# Fitting a minibinder to a cytidyltransferase-like protein

How can a small helical protein cover oily side chains on its target while satisfying the charges and backbone groups between them? That is the problem posed by this site on a cytidyltransferase-like domain-containing protein. Structures and binding effects here are model predictions, and experiments might show otherwise.

Target sequence: MGEVVRDHKRLASMIENLQSRGKRVVFCNGCFDVIHVGHIRCLKGAKAIGDVLVVGINSDSSVRGLKGPKYPLMPEEERMEIVAALRDVDYVTCFSEPSADSIILKLKPDVHAKGTDYTRENVPERETVLSYGGEIAIVGDPKNHSSTHLKKEFLKKGHALEGEL

Starting binder: SEFMKRVLKEAESMNDEELLSFMFIEIQYLIIEAYHKGKITLREYIPYFVRANRAVENGDIDTILEIMRELLRKLQ

Here is the predicted structure of the unmutated complex.
Amino acid sequence: MGEVVRDHKRLASMIENLQSRGKRVVFCNGCFDVIHVGHIRCLKGAKAIGDVLVVGINSDSSVRGLKGPKYPLMPEEERMEIVAALRDVDYVTCFSEPSADSIILKLKPDVHAKGTDYTRENVPERETVLSYGGEIAIVGDPKNHSSTHLKKEFLKKGHALEGEL
Amino acid sequence: SEFMKRVLKEAESMNDEELLSFMFIEIQYLIIEAYHKGKITLREYIPYFVRANRAVENGDIDTILEIMRELLRKLQ
């Protein structure tokens, strides 16, 4: 289970210490309100290319600015704890700015990782990452399931459950 | 339940990958609703979420449906 670190100065010091010991630090950001399989794949891919994965979560006010007043569905404290429970996540922090540029500049991770919805050229934080010599990575597997009967099984057993309820 | 009727209807038009993604999202809406209505605590939320994530990764339909059953009964 990962550690929630709200204090950005403390987290920056922790990252600097890890880097001085040769650890490669990867950073991902997002709202992480309702988490979909693409988020999971991105975090797994990001952890795989480094030693330590840090996730920056948009604060409640930042989410409201991005998505409107009905969001987020879960408060930032809960969202941070939920993300920290994911297997691949080592540290979780929170930022209030509309973009991750400020937190990235404070933390200076070795890699800023984005999902396959982006290209290396269109990552919003590209110039910030490059300014301190960091790298950008596009991560996330397209899929990894193997069952060939999921739909049939779901419909059959789901109808039985519907009848119970 | 109206939840199960809707989910079963929507699933008819999906392939397996779409279905897994859809089920993960729908379970999370149930978890969130149960939490907001005070039927579960955050201490209970996280195990449901982790269990759902693992079940979807493994294509474990039995576990997915058991989670839905448990949450729907709490929401009754």

The binder has 76 residues in four helices. Each trial substitutes binder residues in the parent, the best design so far, and is compared with it.

## The binder's ends and the interface rim

Trial 1. Binder S1 touches target L165 and makes a backbone hydrogen bond with E162, while binder Y45 lies against target M74 and I82. Is binding preserved in S1W+Y45A?

Result: No, predicted binding is reduced. W1 keeps only L165, A45 loses steady contact, and binder F49 leaves target I35 and L86. Removing the ring may uncover a hydrophobic patch, but either substitution could be responsible.

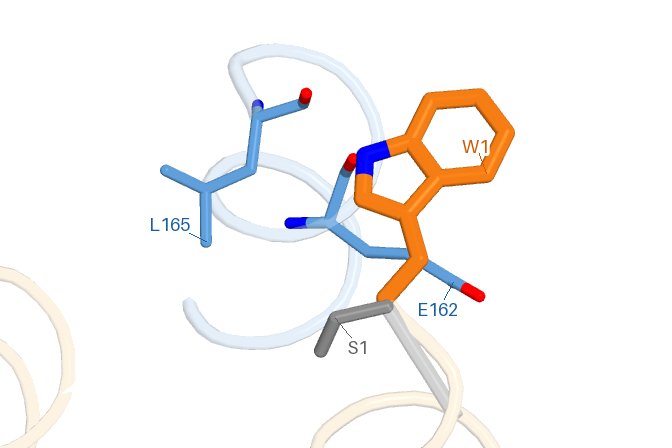
S1W near target E162 and L165, with the old side chain gray, the new one orange and target residues blue. Only one of the repeated predictions is pictured each time, with dashes for its possible hydrogen bonds; only those that persist from model to model count as bonds in the text.

Trial 2. Binder E17 forms a salt bridge with target R41. Is E17D stronger, weaker or unchanged?

Result: Essentially no predicted change, so the parent stays. The shorter aspartate loses the bridge, suggesting that this charge pair contributes little.

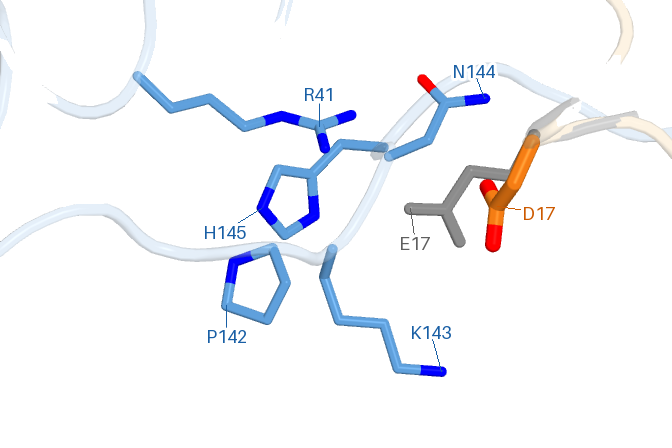
E17D with target R41, N144 and H145.

Trial 3. Binder L8 contacts target F154, L155, G158, H159 and E162, and binder L72 meets target L165. Would L8A+L72Y bind any differently?

Result: Yes, more weakly in the model. A8 only grazes F154 and L155. Y72 retains L165, but binder R73 loses its salt bridge to target E164. A gap left by alanine is a plausible cause, though not an isolated one.

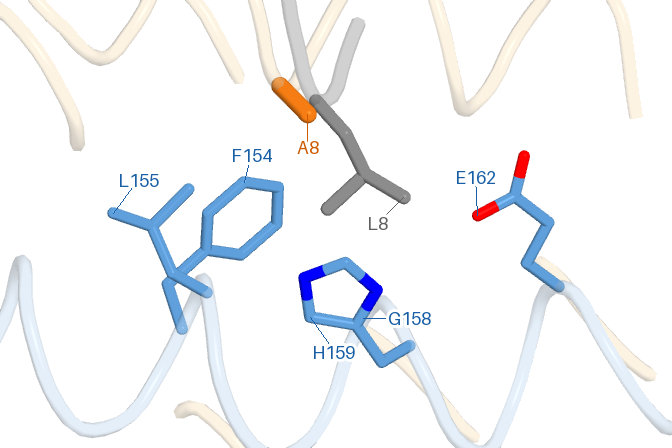
L8A with target F154, L155, G158, H159 and E162.

## Helix 2 and its neighbors

Trial 4. Binder S21, in helix 2, just brushes target V37. How does S21N change affinity?

Result: It is predicted to raise it, and N21 joins the parent. Asparagine rests against V37 and hydrogen-bonds to its backbone. The longer amide apparently reaches a partner that serine cannot.

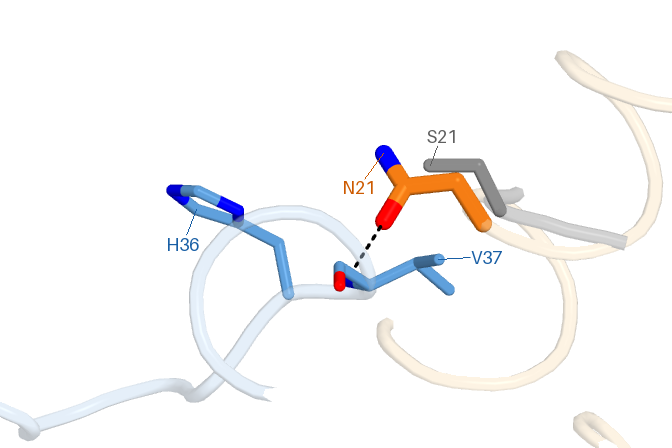
S21N beside target H36 and V37.

Trial 5. Binder M23, also in helix 2, leans on target F154. Verdict on M23N?

Result: Strongly detrimental in the prediction, with no reliable placement of the binder. Flexible, nonpolar methionine suits an aromatic ring. A shorter, polar amide probably covers it poorly and is costly to bury.

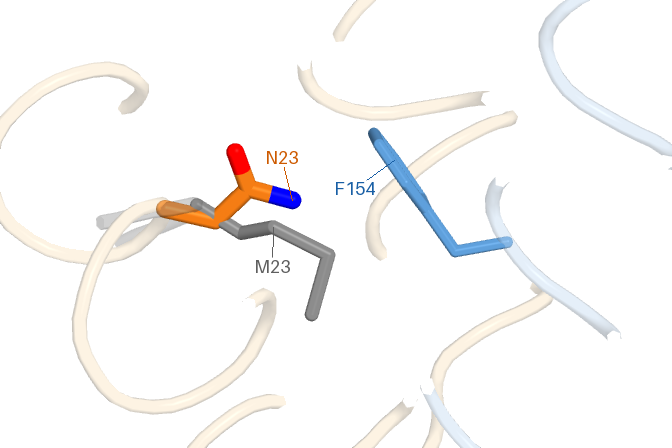
M23N near target F154, with the variant superimposed on the parent's pose.

Trial 6. Binder L8 sits against the target's F154 helix, and M14 makes a backbone hydrogen bond with target K151. Binder I25 touches target V34 and H36, and I32 touches target L73 and M74. Is binding preserved in L8N+M14L+I25A+I32L?

Result: No, predicted binding falls sharply, and the complex is too uncertain to read contacts from. Replacing L8 again accompanies a loss, but three other substitutions could share the blame.

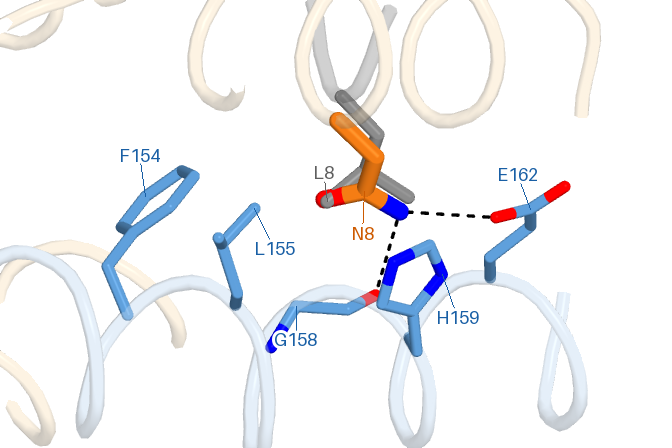
L8N with target F154, L155, G158, H159 and E162.

Trial 7. Binder I25 contacts target V34 and H36, while binder L72, in helix 4, contacts target L165. Is I25V+L72K stronger, weaker or unchanged?

Result: A stronger predicted binder, and both substitutions carry forward. V25 keeps only V34, and K72 still touches L165. Binder M4 trades target L161 for F154 and L165, and binder R69 also reaches L165. Better packing there may help, but the contacts do not single out either substitution.

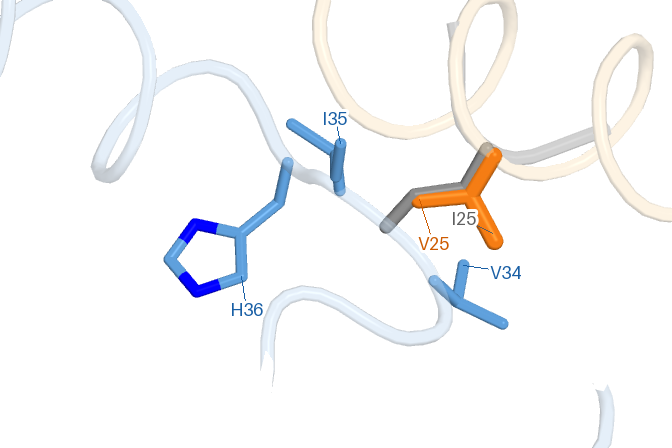
I25V beside target V34, I35 and H36.

## The two helical faces of the site

Trial 8. Binder I61, in helix 4, fits against target L150, E153 and F154. Would I61F bind any differently?

Result: Yes, it is expected to bind more weakly. F61 keeps L150 and F154 but loses E153, and binder L65 loses target G158. The rigid ring may be too bulky to let the helices sit closely.

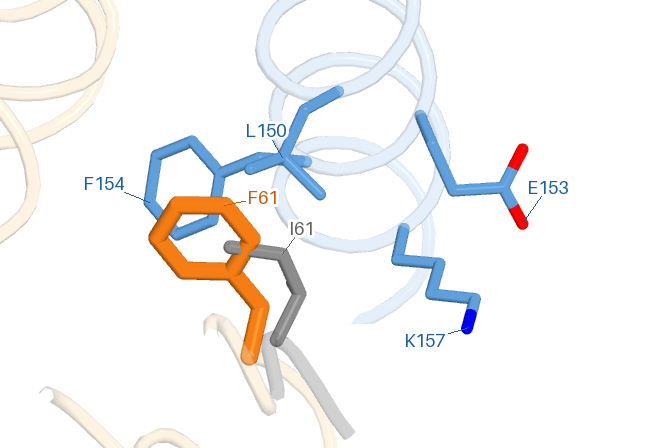
I61F among target L150, E153, F154 and K157.

Trial 9. Binder M4 and L65 both touch target F154 and G158, L20 meets target L150, and N21 hydrogen-bonds to target V37. How does M4F+L20K+N21E+L65E change affinity?

Result: It is predicted to lower it greatly, leaving no dependable binding arrangement. Two leucines on a nonpolar surface become charged, and N21's hydrogen-bond donor disappears. Any of these changes, or the ring at position 4, could matter.

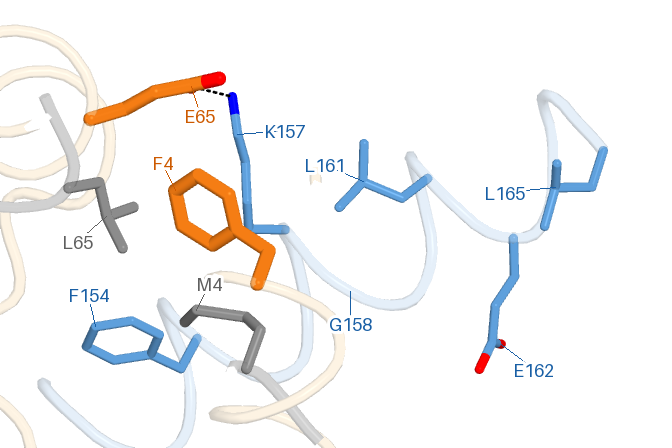
M4F and L65E with target F154, K157, G158, L161, E162 and L165.

Trial 10. Binder Q28 contacts target V34 and I35, hydrogen-bonding to the I35 backbone, and binder N53 touches target I40. Verdict on Q28E+N53S?

Result: Strongly detrimental, by prediction. E28 keeps those contacts, hydrogen bond included, while S53 only skims target I40 and L86. The contacts hardly explain so large a drop. Burying a charge at position 28 is one possibility.

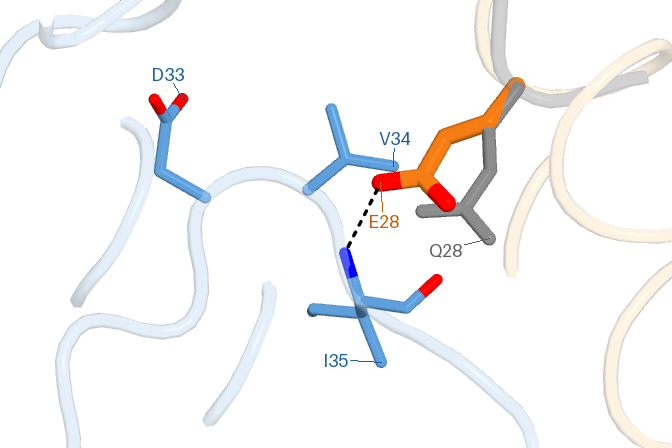
Q28E beside target D33, V34 and I35.

Trial 11. In helix 3, binder Y45 covers target M74 and I82, I46 meets target E81, and E57 grazes target I40. Binder R69, in helix 4, touches target L165. Is binding preserved in Y45R+I46Y+E57L+R69Y?

Result: No, modelled binding is greatly reduced, and the binder's position is uncertain. Arginine may suit Y45's hydrophobic patch poorly, and tyrosine may crowd position 46, but their effects cannot be separated from the others.

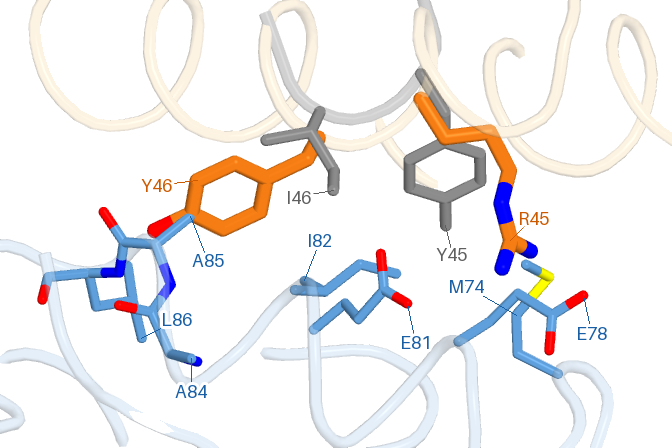
I46Y and Y45R near target M74, E78, E81 and I82, with the variant superimposed on the parent's pose.

Trial 12. Binder M4 touches target F154, G158, E162 and L165, and E12 contacts target K151 and L155. Binder Y35 lies on target M74 and hydrogen-bonds to E78, while D62 pairs with target K157. Is M4R+E12D+Y35D+D62S stronger, weaker or unchanged?

Result: A much weaker predicted binder, without a trustworthy complex. Aspartate at position 35 might repel target E78, and arginine at position 4 brings charge to a largely nonpolar contact. Neither is tested alone.

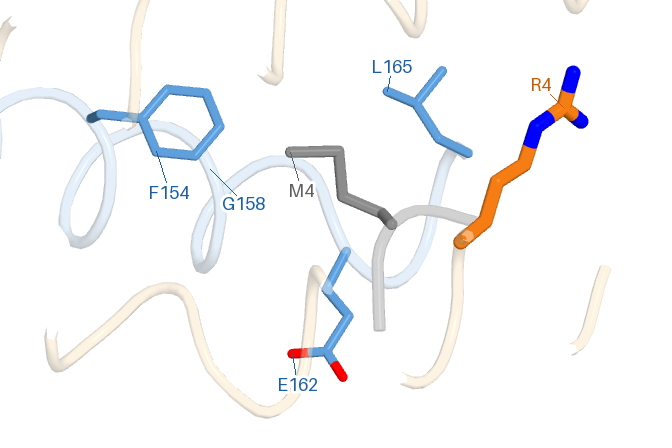
M4R near target F154, G158, E162 and L165, with the variant superimposed on the parent's pose.

## The polar border

Trial 13. Binder E17 pairs with target R41, I31 has no steady target contact, E57 grazes target I40, and R69 touches target L165. Would E17D+I31L+E57Q+R69K bind any differently?

Result: Yes, more strongly in the model, and all four enter the parent. K69 keeps L165 and adds a salt bridge to target E164. D17 and Q57 make only glancing contacts, and L31 no steady one. The new bridge may help, but no variant isolates it, and E17D alone was neutral earlier.

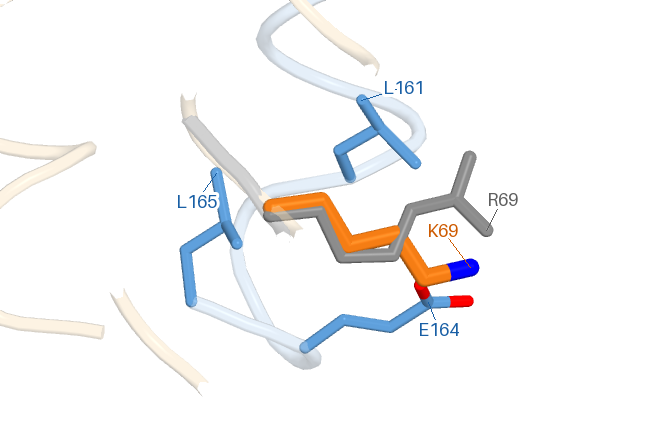
R69K with target L161, E164 and L165.

Trial 14. Binder E12 contacts target K151 and L155, D16 meets target L150, N53 meets target I40, and L65 lies along the target's F154 helix. How does E12Y+D16H+N53M+L65E change affinity?

Result: It is expected to lower it greatly. The binder shifts, and Y12, H16 and E65 have no steady target contact, although M53 reaches target I40 and L86. Both variants containing L65E fare badly, which casts suspicion on that charge without proving it responsible.

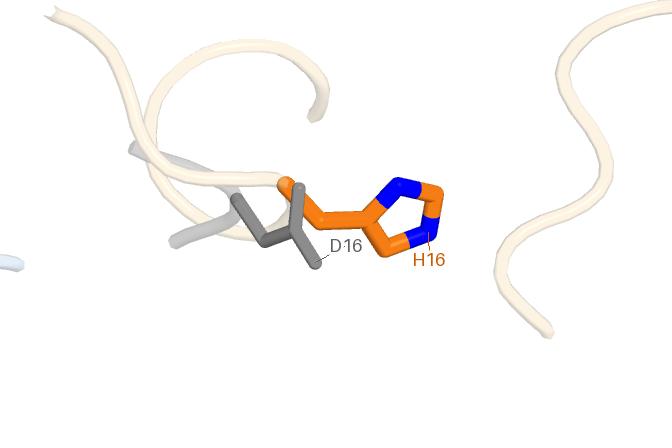
D16H, with the parent superimposed on the new pose and no target residue near enough to draw.

Trial 15. Binder D16 touches target L150, and binder L19 touches target K151 and F154. Verdict on D16E+L19F?

Result: Neutral in the prediction, so the parent stays. E16 moves to target T148, while F19 keeps both contacts and adds L150. There seems to be room for a ring here, but extra contact does not guarantee a gain.

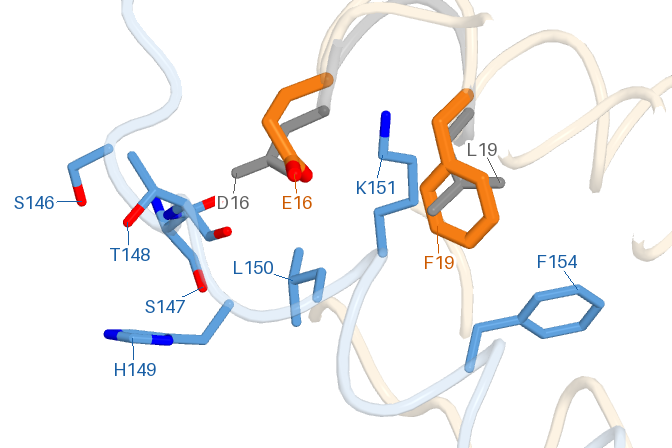
D16E and L19F with target T148, L150, K151 and F154.

Trial 16. Binder K72 rests against target L165. Is binding preserved in K72E?

Result: Yes, predicted binding is essentially preserved, and the parent stays. E72 loses steady contact, and binder M4 loses several partners. These contacts near the target's chain end appear dispensable here.

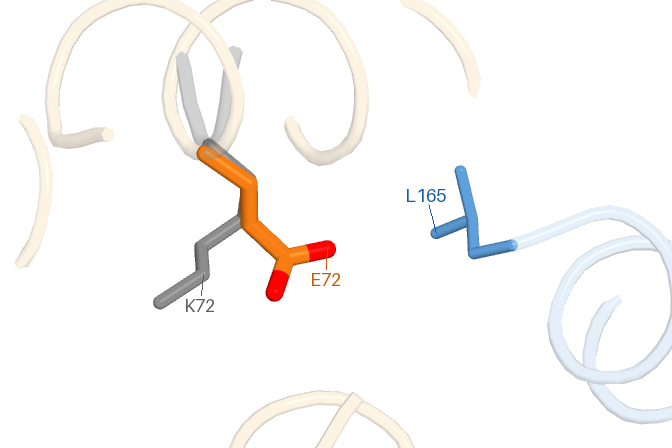
K72E near target L165.

## What the target wants

The best design comes from trial 13. It carries E17D+S21N+I25V+I31L+E57Q+R69K+L72K and is predicted to bind far better than the start, with a confidently modelled interface.

Final binder: SEFMKRVLKEAESMNDDELLNFMFVEIQYLLIEAYHKGKITLREYIPYFVRANRAVQNGDIDTILEIMKELKRKLQ

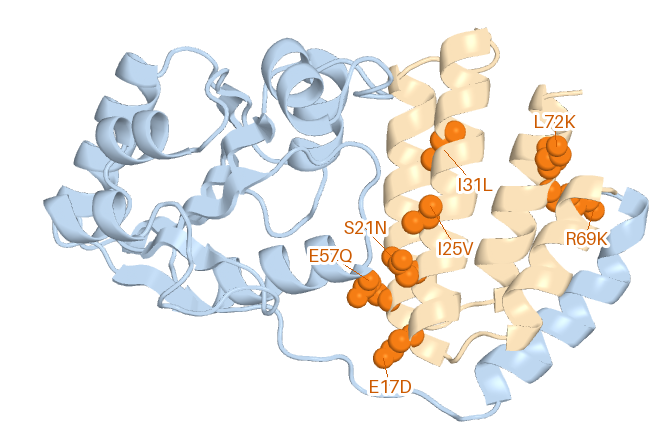
The final complex, with the target pale blue, the binder pale orange and side chains that differ from the start as orange spheres.

The predictions favor a close, nonpolar fit around target L150 and F154. Single substitutions support methionine over asparagine at binder position 23 and isoleucine over phenylalanine at 61. Combined substitutions suggest keeping leucine at 8 and 65.

Along target V34 to V37, the predictions favor neutral amides that reach the backbone: clearly N21, and more tentatively Q28. Binder Y35 and Y45 cover the patch around target M74 and appear worth keeping, though neither is tested alone.

The rim is more forgiving. Binder position 17 can lose its salt bridge and 72 accepts either charge, while K69 offers a possibly useful partner for target E164. Avoid putting charged or polar side chains into the hydrophobic contacts, shrinking the residues that fill them, or adding bulk where the fit is already snug.